Client: The target is a DinB family protein from Actinomycetes: MDEQCEHCGFDYGSVASATAARAIRFEAGELADRLAHSDPVAVTRRPGGEWSALEYGGHVRDVLLVQRERVLAARLHSGHTIIPMGRDERVEWREYEGIDAGQLEAEIRMTADWLARSLEAMDEDDWSRTVVYNYPQPATKTLRWLAAHTVHELVHHRQDVERLLDQSR

The starting minibinder is: MLTMEEKLEILVSGLSPQRKKEFEYEKKKLFKKFEKEFKKKNGKDIDIDDEDYKEKYEEFYERFYKALQQYLQLD

Co-folded model of the target and the binder:
């Protein structure tokens, strides 16, 4: 896959089947580290009503969980349409309130490891299996794409966290 | 047939307030990046009053809107 995101320059081709699990563990670990090594007050601030760094962290943990289920579902039946995760609703439902940053770090690392292990168990037929990714428009995507897209999600949300915490300095 | 801009406007209209804030931040960041690239390639800043606007600025805006659509694929 030779897709490059014009928004941020992320190269989907830079994430090969053989390296996706490692990339996921690395990016998740970097984000988790930043949360755990920051001022406990700063990680809870919602500047201008934007999500806090902790809320972005909870979102990332949930992205990792959701993506793992999408991978596993495609291994059962190729071509299923993904179910939206409800990213904003989870915050509105207060799913992330009161989360300890150290506990969240452990959860991010654990959920990243679960997904990474599922990817490491896949063979070439599995990587060619598909989902219908229905946002913004329905499109059939391979699990190779989905793994690369997950790395892109982690990179982007790490930037969100860094931006918020750098502003707090 | 909708223009790329019109398709993007429809997608944005369905976003939550939080997602709209994120989108506006990323849109400003992306536009500055594209302005820099345009100036480097063409030796002048973008000028919407330029008589050559249709040819050079049309490609710029199509790429810009496509890049914003790619951003919206992220959760």
């Amino acid at each position: 896959m030779d897709e490059q995101c014009e928004h941020c320059g992320f190269d989907y081709g830079s994430v090969a089947s053989a390296t996706a699990a490692r990339a996921i563990r690395f990016e998740a670990g970097e984000l988790a580290d930043r949360l755990a090594h920051s001022d406990p007050v700063a990680v809870t601030r919602r500047p201008g009503g934007e999500w806090s760094a902790l809320e972005y962290g909870g979102h990332v943990r949930d992205v990792l969980l959701v993506q793992r289920e999408r991978v596993l579902a495609a291994r059962l039946h190729s071509g299923h349409t993904i179910i939206p995760m409800g990213r904003d609703e989870r915050v509105e439902w207060r799913e992330y309130e009161g989360i300890d940053a150290g506990q969240l770090e452990a959860e991010i690392r654990m959920t990243a490891d679960w997904l990474a292990r599922s990817l490491e168990a896949m063979d070439e037929d599995d990587w060619s299996r598909t989902v219908v990714y229905n946002y913004p428009q329905p499109a059939t995507k391979t699990l190779r794409w989905l793994a690369a897209h997950t790395v892109h999600e982690l990179v982007h949300h790490r930037q969100d966290v860094e931006r918020l915490l750098d502003q707090s300095r | 047939m909708l223009t790329m801009e019109e398709k993007l406007e429809i997608l944005v209209s369905g976003l939550s307030p939080q997602r709209k804030k994120e989108f506006e931040y990323e849109k400003k960041k992306l536009f500055k990046k594209f302005e820099k690239e345009f100036k480097k390639k063409n030796g002048k800043d973008i000028d919407i009053d330029d008589e050559d606007y249709k040819e050079k600025y049309e490609e710029f805006y199509e790429r810009f809107y496509k890049a914003l659509q790619q951003y919206l694929q992220l959760d």

Consultant: Every structure and binding outcome here is a computed prediction, and nothing has been measured.

Client: Would you expect the binder mutations Q18R, R63E and A67S to loosen its hold?

Consultant: Yes, the predicted hold loosens. Neither the start nor this variant has a dependable placement on the target, so contacts cannot explain why.

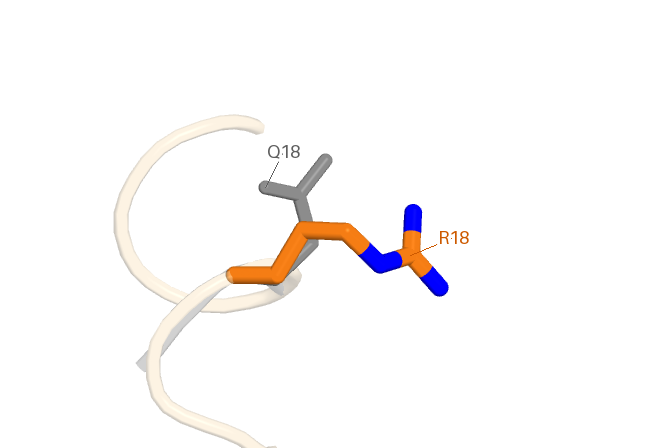
Q18R, with no target residue near enough to draw; close-ups show old side chains gray, new ones orange and target residues blue. In every panel, a dashed line is a polar contact in that particular model; only those that persist from model to model count as bonds in the text.

Client: What do S16R and Q70Y do to affinity?

Consultant: They lower it in the prediction. The binder again finds no reliable position, leaving the cause unclear.

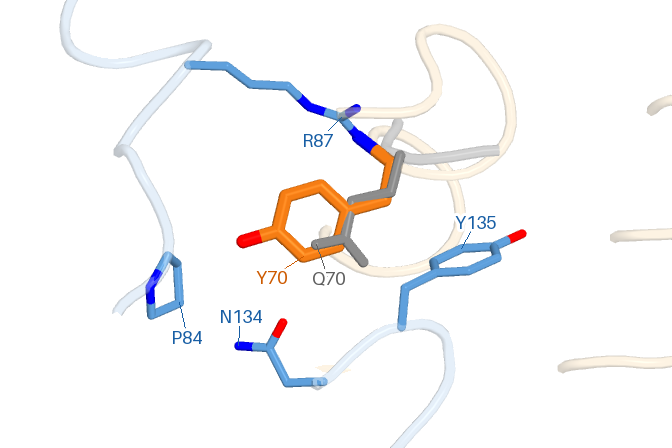
Q70Y with target Pro84, Arg87, Asn134 and Tyr135.

Client: What's the verdict on L11P, L15G and A67L?

Consultant: Unfavorable, with weaker predicted binding. Proline may disrupt the binder's first helix, but there is no trustworthy interface to interpret. The starting design remains the current lead.

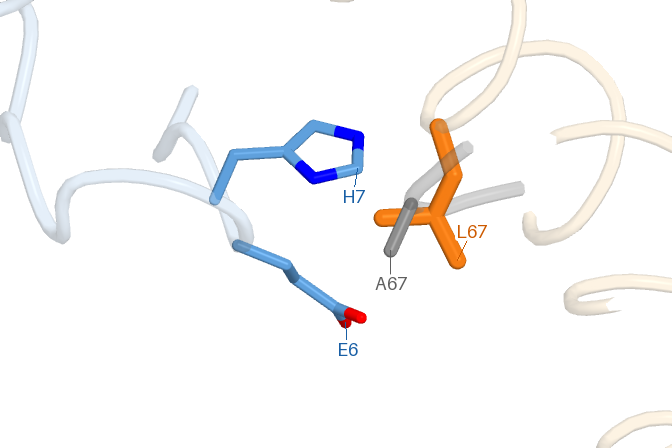
A67L with target Glu6 and His7.

Client: Should E26Y with Y71F loosen the hold?

Consultant: No, the modelled hold tightens, and a credible complex appears. Tyr26, in the binder's second helix, rests against target His7, plausibly offering a broader packing surface than glutamate. Phe71, in the third helix, makes no consistent contact, though either mutation could contribute. This becomes the current lead.

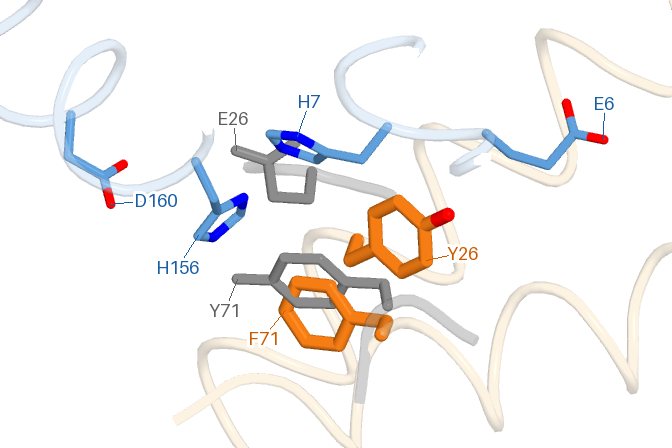
E26Y and Y71F with target Glu6, His7, His156 and Asp160.

Client: How do S16D and Q73V affect affinity?

Consultant: Predicted affinity drops sharply, and the placement becomes unreliable. In the current lead, the binder's loop residue Ser16 hydrogen-bonds to target Asp88, and its Gln73 backbone to target His149. Aspartate could repel Asp88, while valine could strain the third helix.

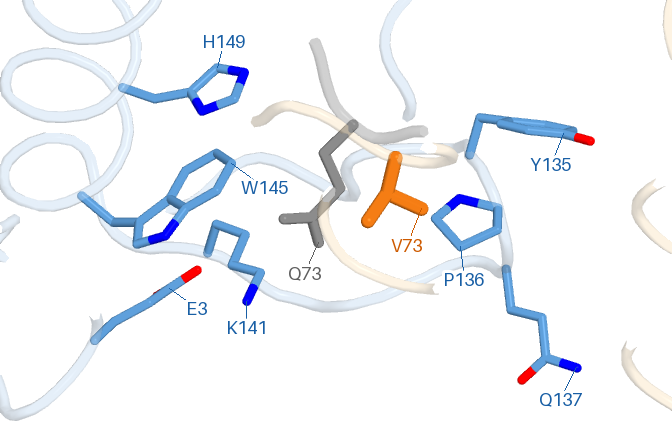
Q73V overlaid on the earlier pose, with target Glu3, Trp145 and His149.

Client: And the verdict on M4E, K7E and Q70Y?

Consultant: Neutral: predicted binding is about unchanged. Binder positions 4 and 7, in the first helix, stay disengaged. In the third helix, Tyr70 keeps glutamine's hydrogen bond to target Glu3, adds one to Tyr12, and packs against both, plus Cys5 and His152. Binder Leu30 and Phe71 also reach target His7. The extra contacts bring no clear gain, so the current lead stays.

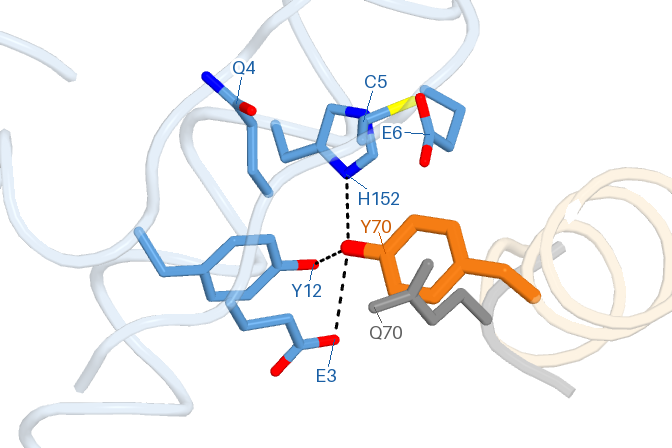
Q70Y with target Glu3, Cys5, Tyr12 and His152.

Client: Would you expect S16R and F34Y to weaken the grip?

Consultant: Yes, greatly, in a prediction that no longer places the binder reliably. Binder Ser16 bonds to target Asp88 in the current lead, and Phe34, in the second helix, lies against target Glu6. Arginine complements Asp88's charge but may be too bulky; Tyr34's added hydroxyl could also be responsible.

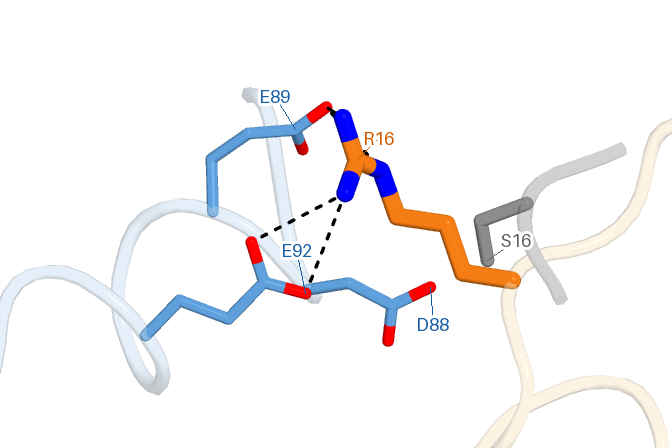
S16R with target Asp88, Glu89 and Glu92.

Client: What happens to affinity with S16N, Y26H and Q70K?

Consultant: Computed affinity falls steeply, with no convincing complex left. The replaced residues all touch the target in the current lead: Ser16 at Asp88, Tyr26 at His7 and Gln70 at Glu3. The serine may fit especially well, but it never changes alone, so that remains an inference.

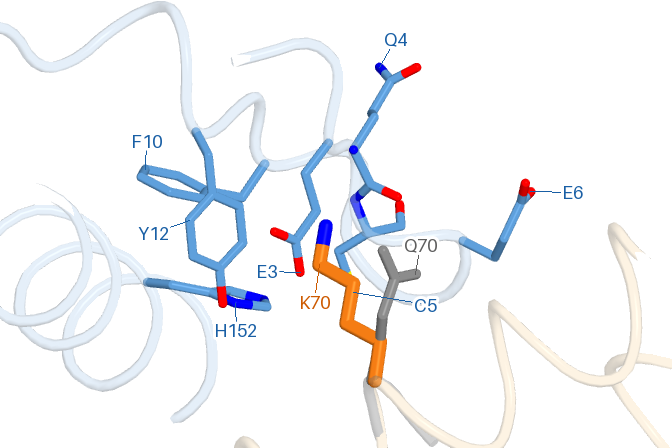
Q70K overlaid on the earlier pose, with target Glu3, Tyr12 and His152.

Client: What's the verdict on Y61Q, Q70M and D75Q?

Consultant: Favorable: predicted binding improves, making this the current lead. Binder Met70 trades a hydrogen bond to target Glu3 for packing against Glu3, Gln4, Cys5, Tyr12 and His152. At the binder's tip, Gln75 removes a negative side chain near target Glu153, hydrogen-bonds to Arg70 and touches Tyr135, though a backbone bond to Arg87 goes. Binder Lys29 and Phe71 now meet target His7 and His156, respectively, while position 61 stays disengaged. Reduced repulsion plausibly helps, but the credit is shared.

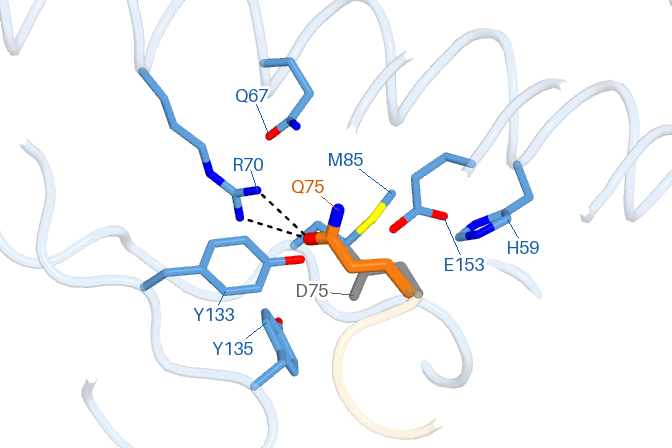
D75Q with target His59, Arg70, Tyr135 and Glu153.

Client: Would M70Q, F71Y and Q75D loosen the hold?

Consultant: Yes, the modelled hold is far looser and the placement uncertain. These reversions remove methionine's packing surface, restore the acidic tip, and add a hydroxyl to the ring that meets target His156. An earlier lead docks with binder Gln70 and Asp75, which casts some suspicion on Tyr71.

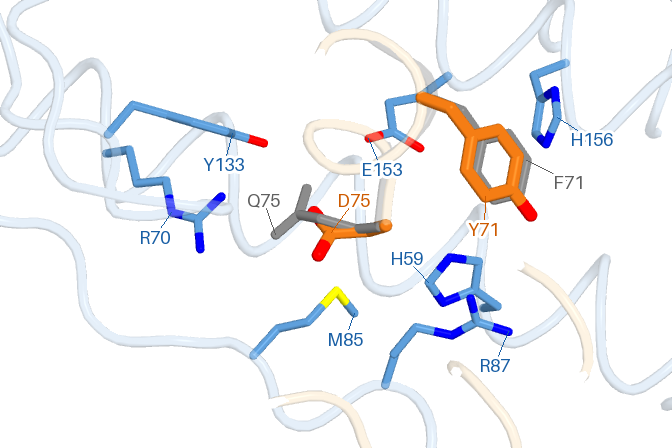
Q75D and F71Y with target Arg70, Glu153 and His156.

Client: What do K7E and L11Q do to affinity?

Consultant: They raise it, by prediction, and both carry forward. In the binder's first helix, Glu7 gains a hydrogen bond to target Gln137, while Gln11 keeps leucine's contact with Pro136 but loses Gln137. Farther away, binder Gln18 engages target Glu50 and Trp51, and binder Glu22 packs against Tyr56. Glu7 makes no such bond in the earlier neutral round, so its role seems to depend on context.

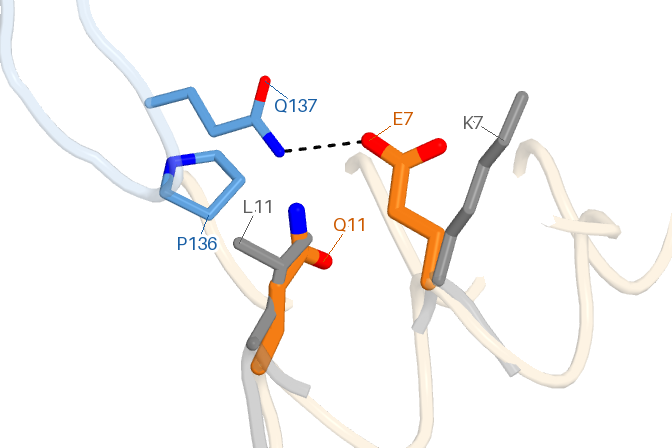
L11Q and K7E with target Pro136 and Gln137.

Client: Your verdict on Q18N and Q75D?

Consultant: Unfavorable, with much weaker predicted binding. Gln18, in the binder's second helix, packs against target Glu50 and Trp51 and hydrogen-bonds to Tyr56 and the Trp51 backbone. Asparagine, probably too short, merely grazes Asp88. Binder Asp75 keeps its backbone bonds but loses target Arg70 and Tyr135, and puts like charge beside Glu153. Binder Glu22 also stops packing against Tyr56.

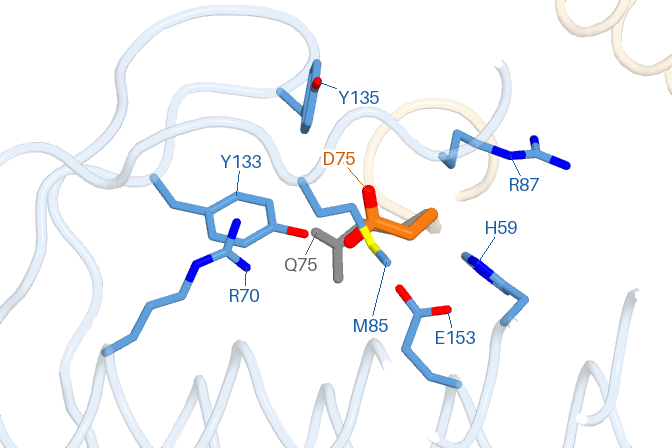
Q75D with target His59, Arg70, Tyr135 and Glu153.

Client: Do you expect S16I, E22S and A67D to loosen the hold?

Consultant: Yes, considerably; the prediction loses any dependable docking. Isoleucine cannot supply Ser16's side-chain bond to target Asp88. Serine lacks the charge and reach with which binder Glu22 forms a salt bridge to target Arg87 and a hydrogen bond to Tyr56. Replacing binder Ala67 puts an acid where it packs against target Glu6. Any of these could hurt.

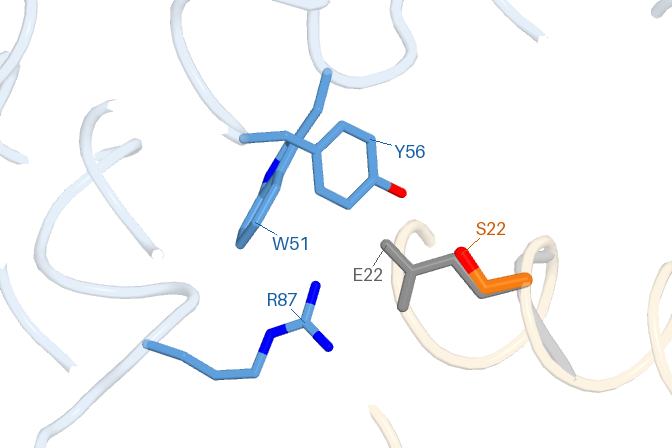
E22S overlaid on the earlier pose, with target Trp51, Tyr56 and Arg87.

Client: How does affinity respond to G14K, I46M and L68G?

Consultant: Predicted affinity rises, giving a new current lead, although none of the new residues steadily touches the target. In the binder's third helix, Gly68 gives up leucine's slight contact with target His7. Binder Arg19 gains target Arg87 and binder Tyr25 gains Glu50, while Gln11, Phe34 and Ala67 lose packing. The binder may settle differently, but the contacts don't pinpoint a cause.

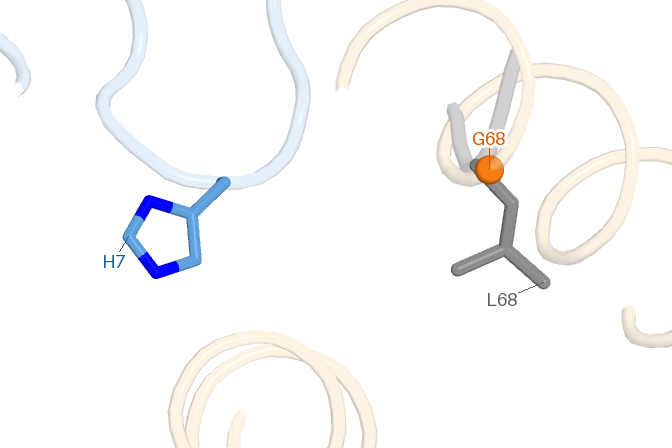
L68G with target His7.

Client: What's the verdict on E22I and Q75H?

Consultant: Unfavorable: computed binding is far weaker. Binder Ile22 packs against target Glu50 and Trp51 but forfeits the bonds to Arg87 and Tyr56. Binder His75 contacts target Tyr56, His156 and His157, abandoning Tyr135 and the backbone bonds to His59, Arg87 and Glu153. Binder Gln18 loses its hydrogen bonds too. New contacts, including some from binder Ser16 and Arg19, apparently cannot replace this polar network.

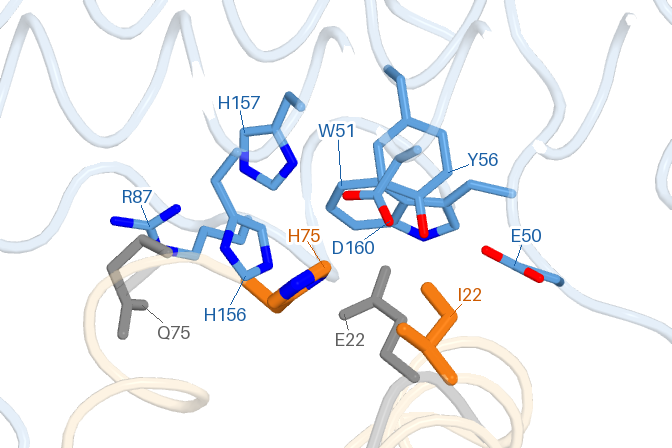
Q75H and E22I with target Glu50, Trp51, Tyr56, Arg87 and His156.

Client: Which design is best overall?

Consultant: The one combining K7E, L11Q, G14K, E26Y, I46M, Y61Q, L68G, Q70M, Y71F and D75Q. It is predicted to bind far better than the start, with a confidently modelled interface: MLTMEEELEIQVSKLSPQRKKEFEYYKKKLFKKFEKEFKKKNGKDMDIDDEDYKEKYEEFQERFYKAGQMFLQLQ

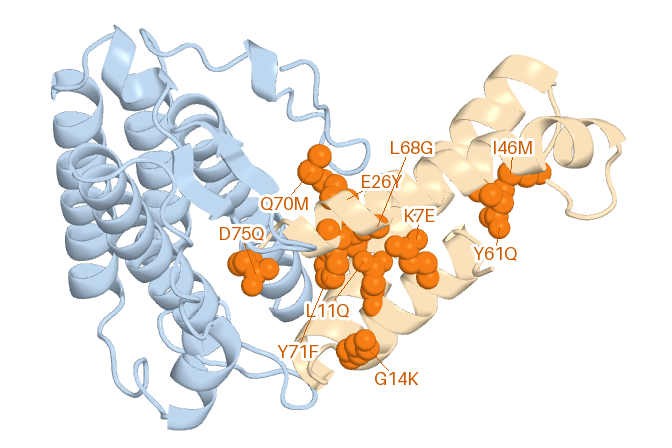
The final complex, with the target pale blue, the binder pale orange and side chains changed from the start as orange spheres.

Client: So what does this target want from a binder?

Consultant: The predictions favor a polar network beside a packing surface, though mutations always come in groups, making individual preferences tentative. On the binder, they favor small, polar Ser16 for target Asp88, the reach of Gln18 for Glu50, Trp51 and Tyr56, and acidic Glu22 for Arg87. Aromatic side chains suit the second helix, with binder Tyr25 at target Glu50 and Tyr26 at His7 and His156. Binder Lys33 and Arg63 supply positive charge for target Glu6.

Toward the binder's end, they favor flexible, hydrophobic Met70 against target Cys5, Tyr12 and His152, Phe71 beside it, and Leu74 against the target's histidines. Binder Gln73 bonds to target Glu3, and neutral Gln75 offers its backbone to His59, Arg87 and Glu153.

The predictions disfavor enlarging or charging binder position 16, shortening 18, removing the acid at 22, and placing aspartate or histidine at 75. Extra contacts alone are no reason to expect tighter binding, especially when they displace these polar bonds.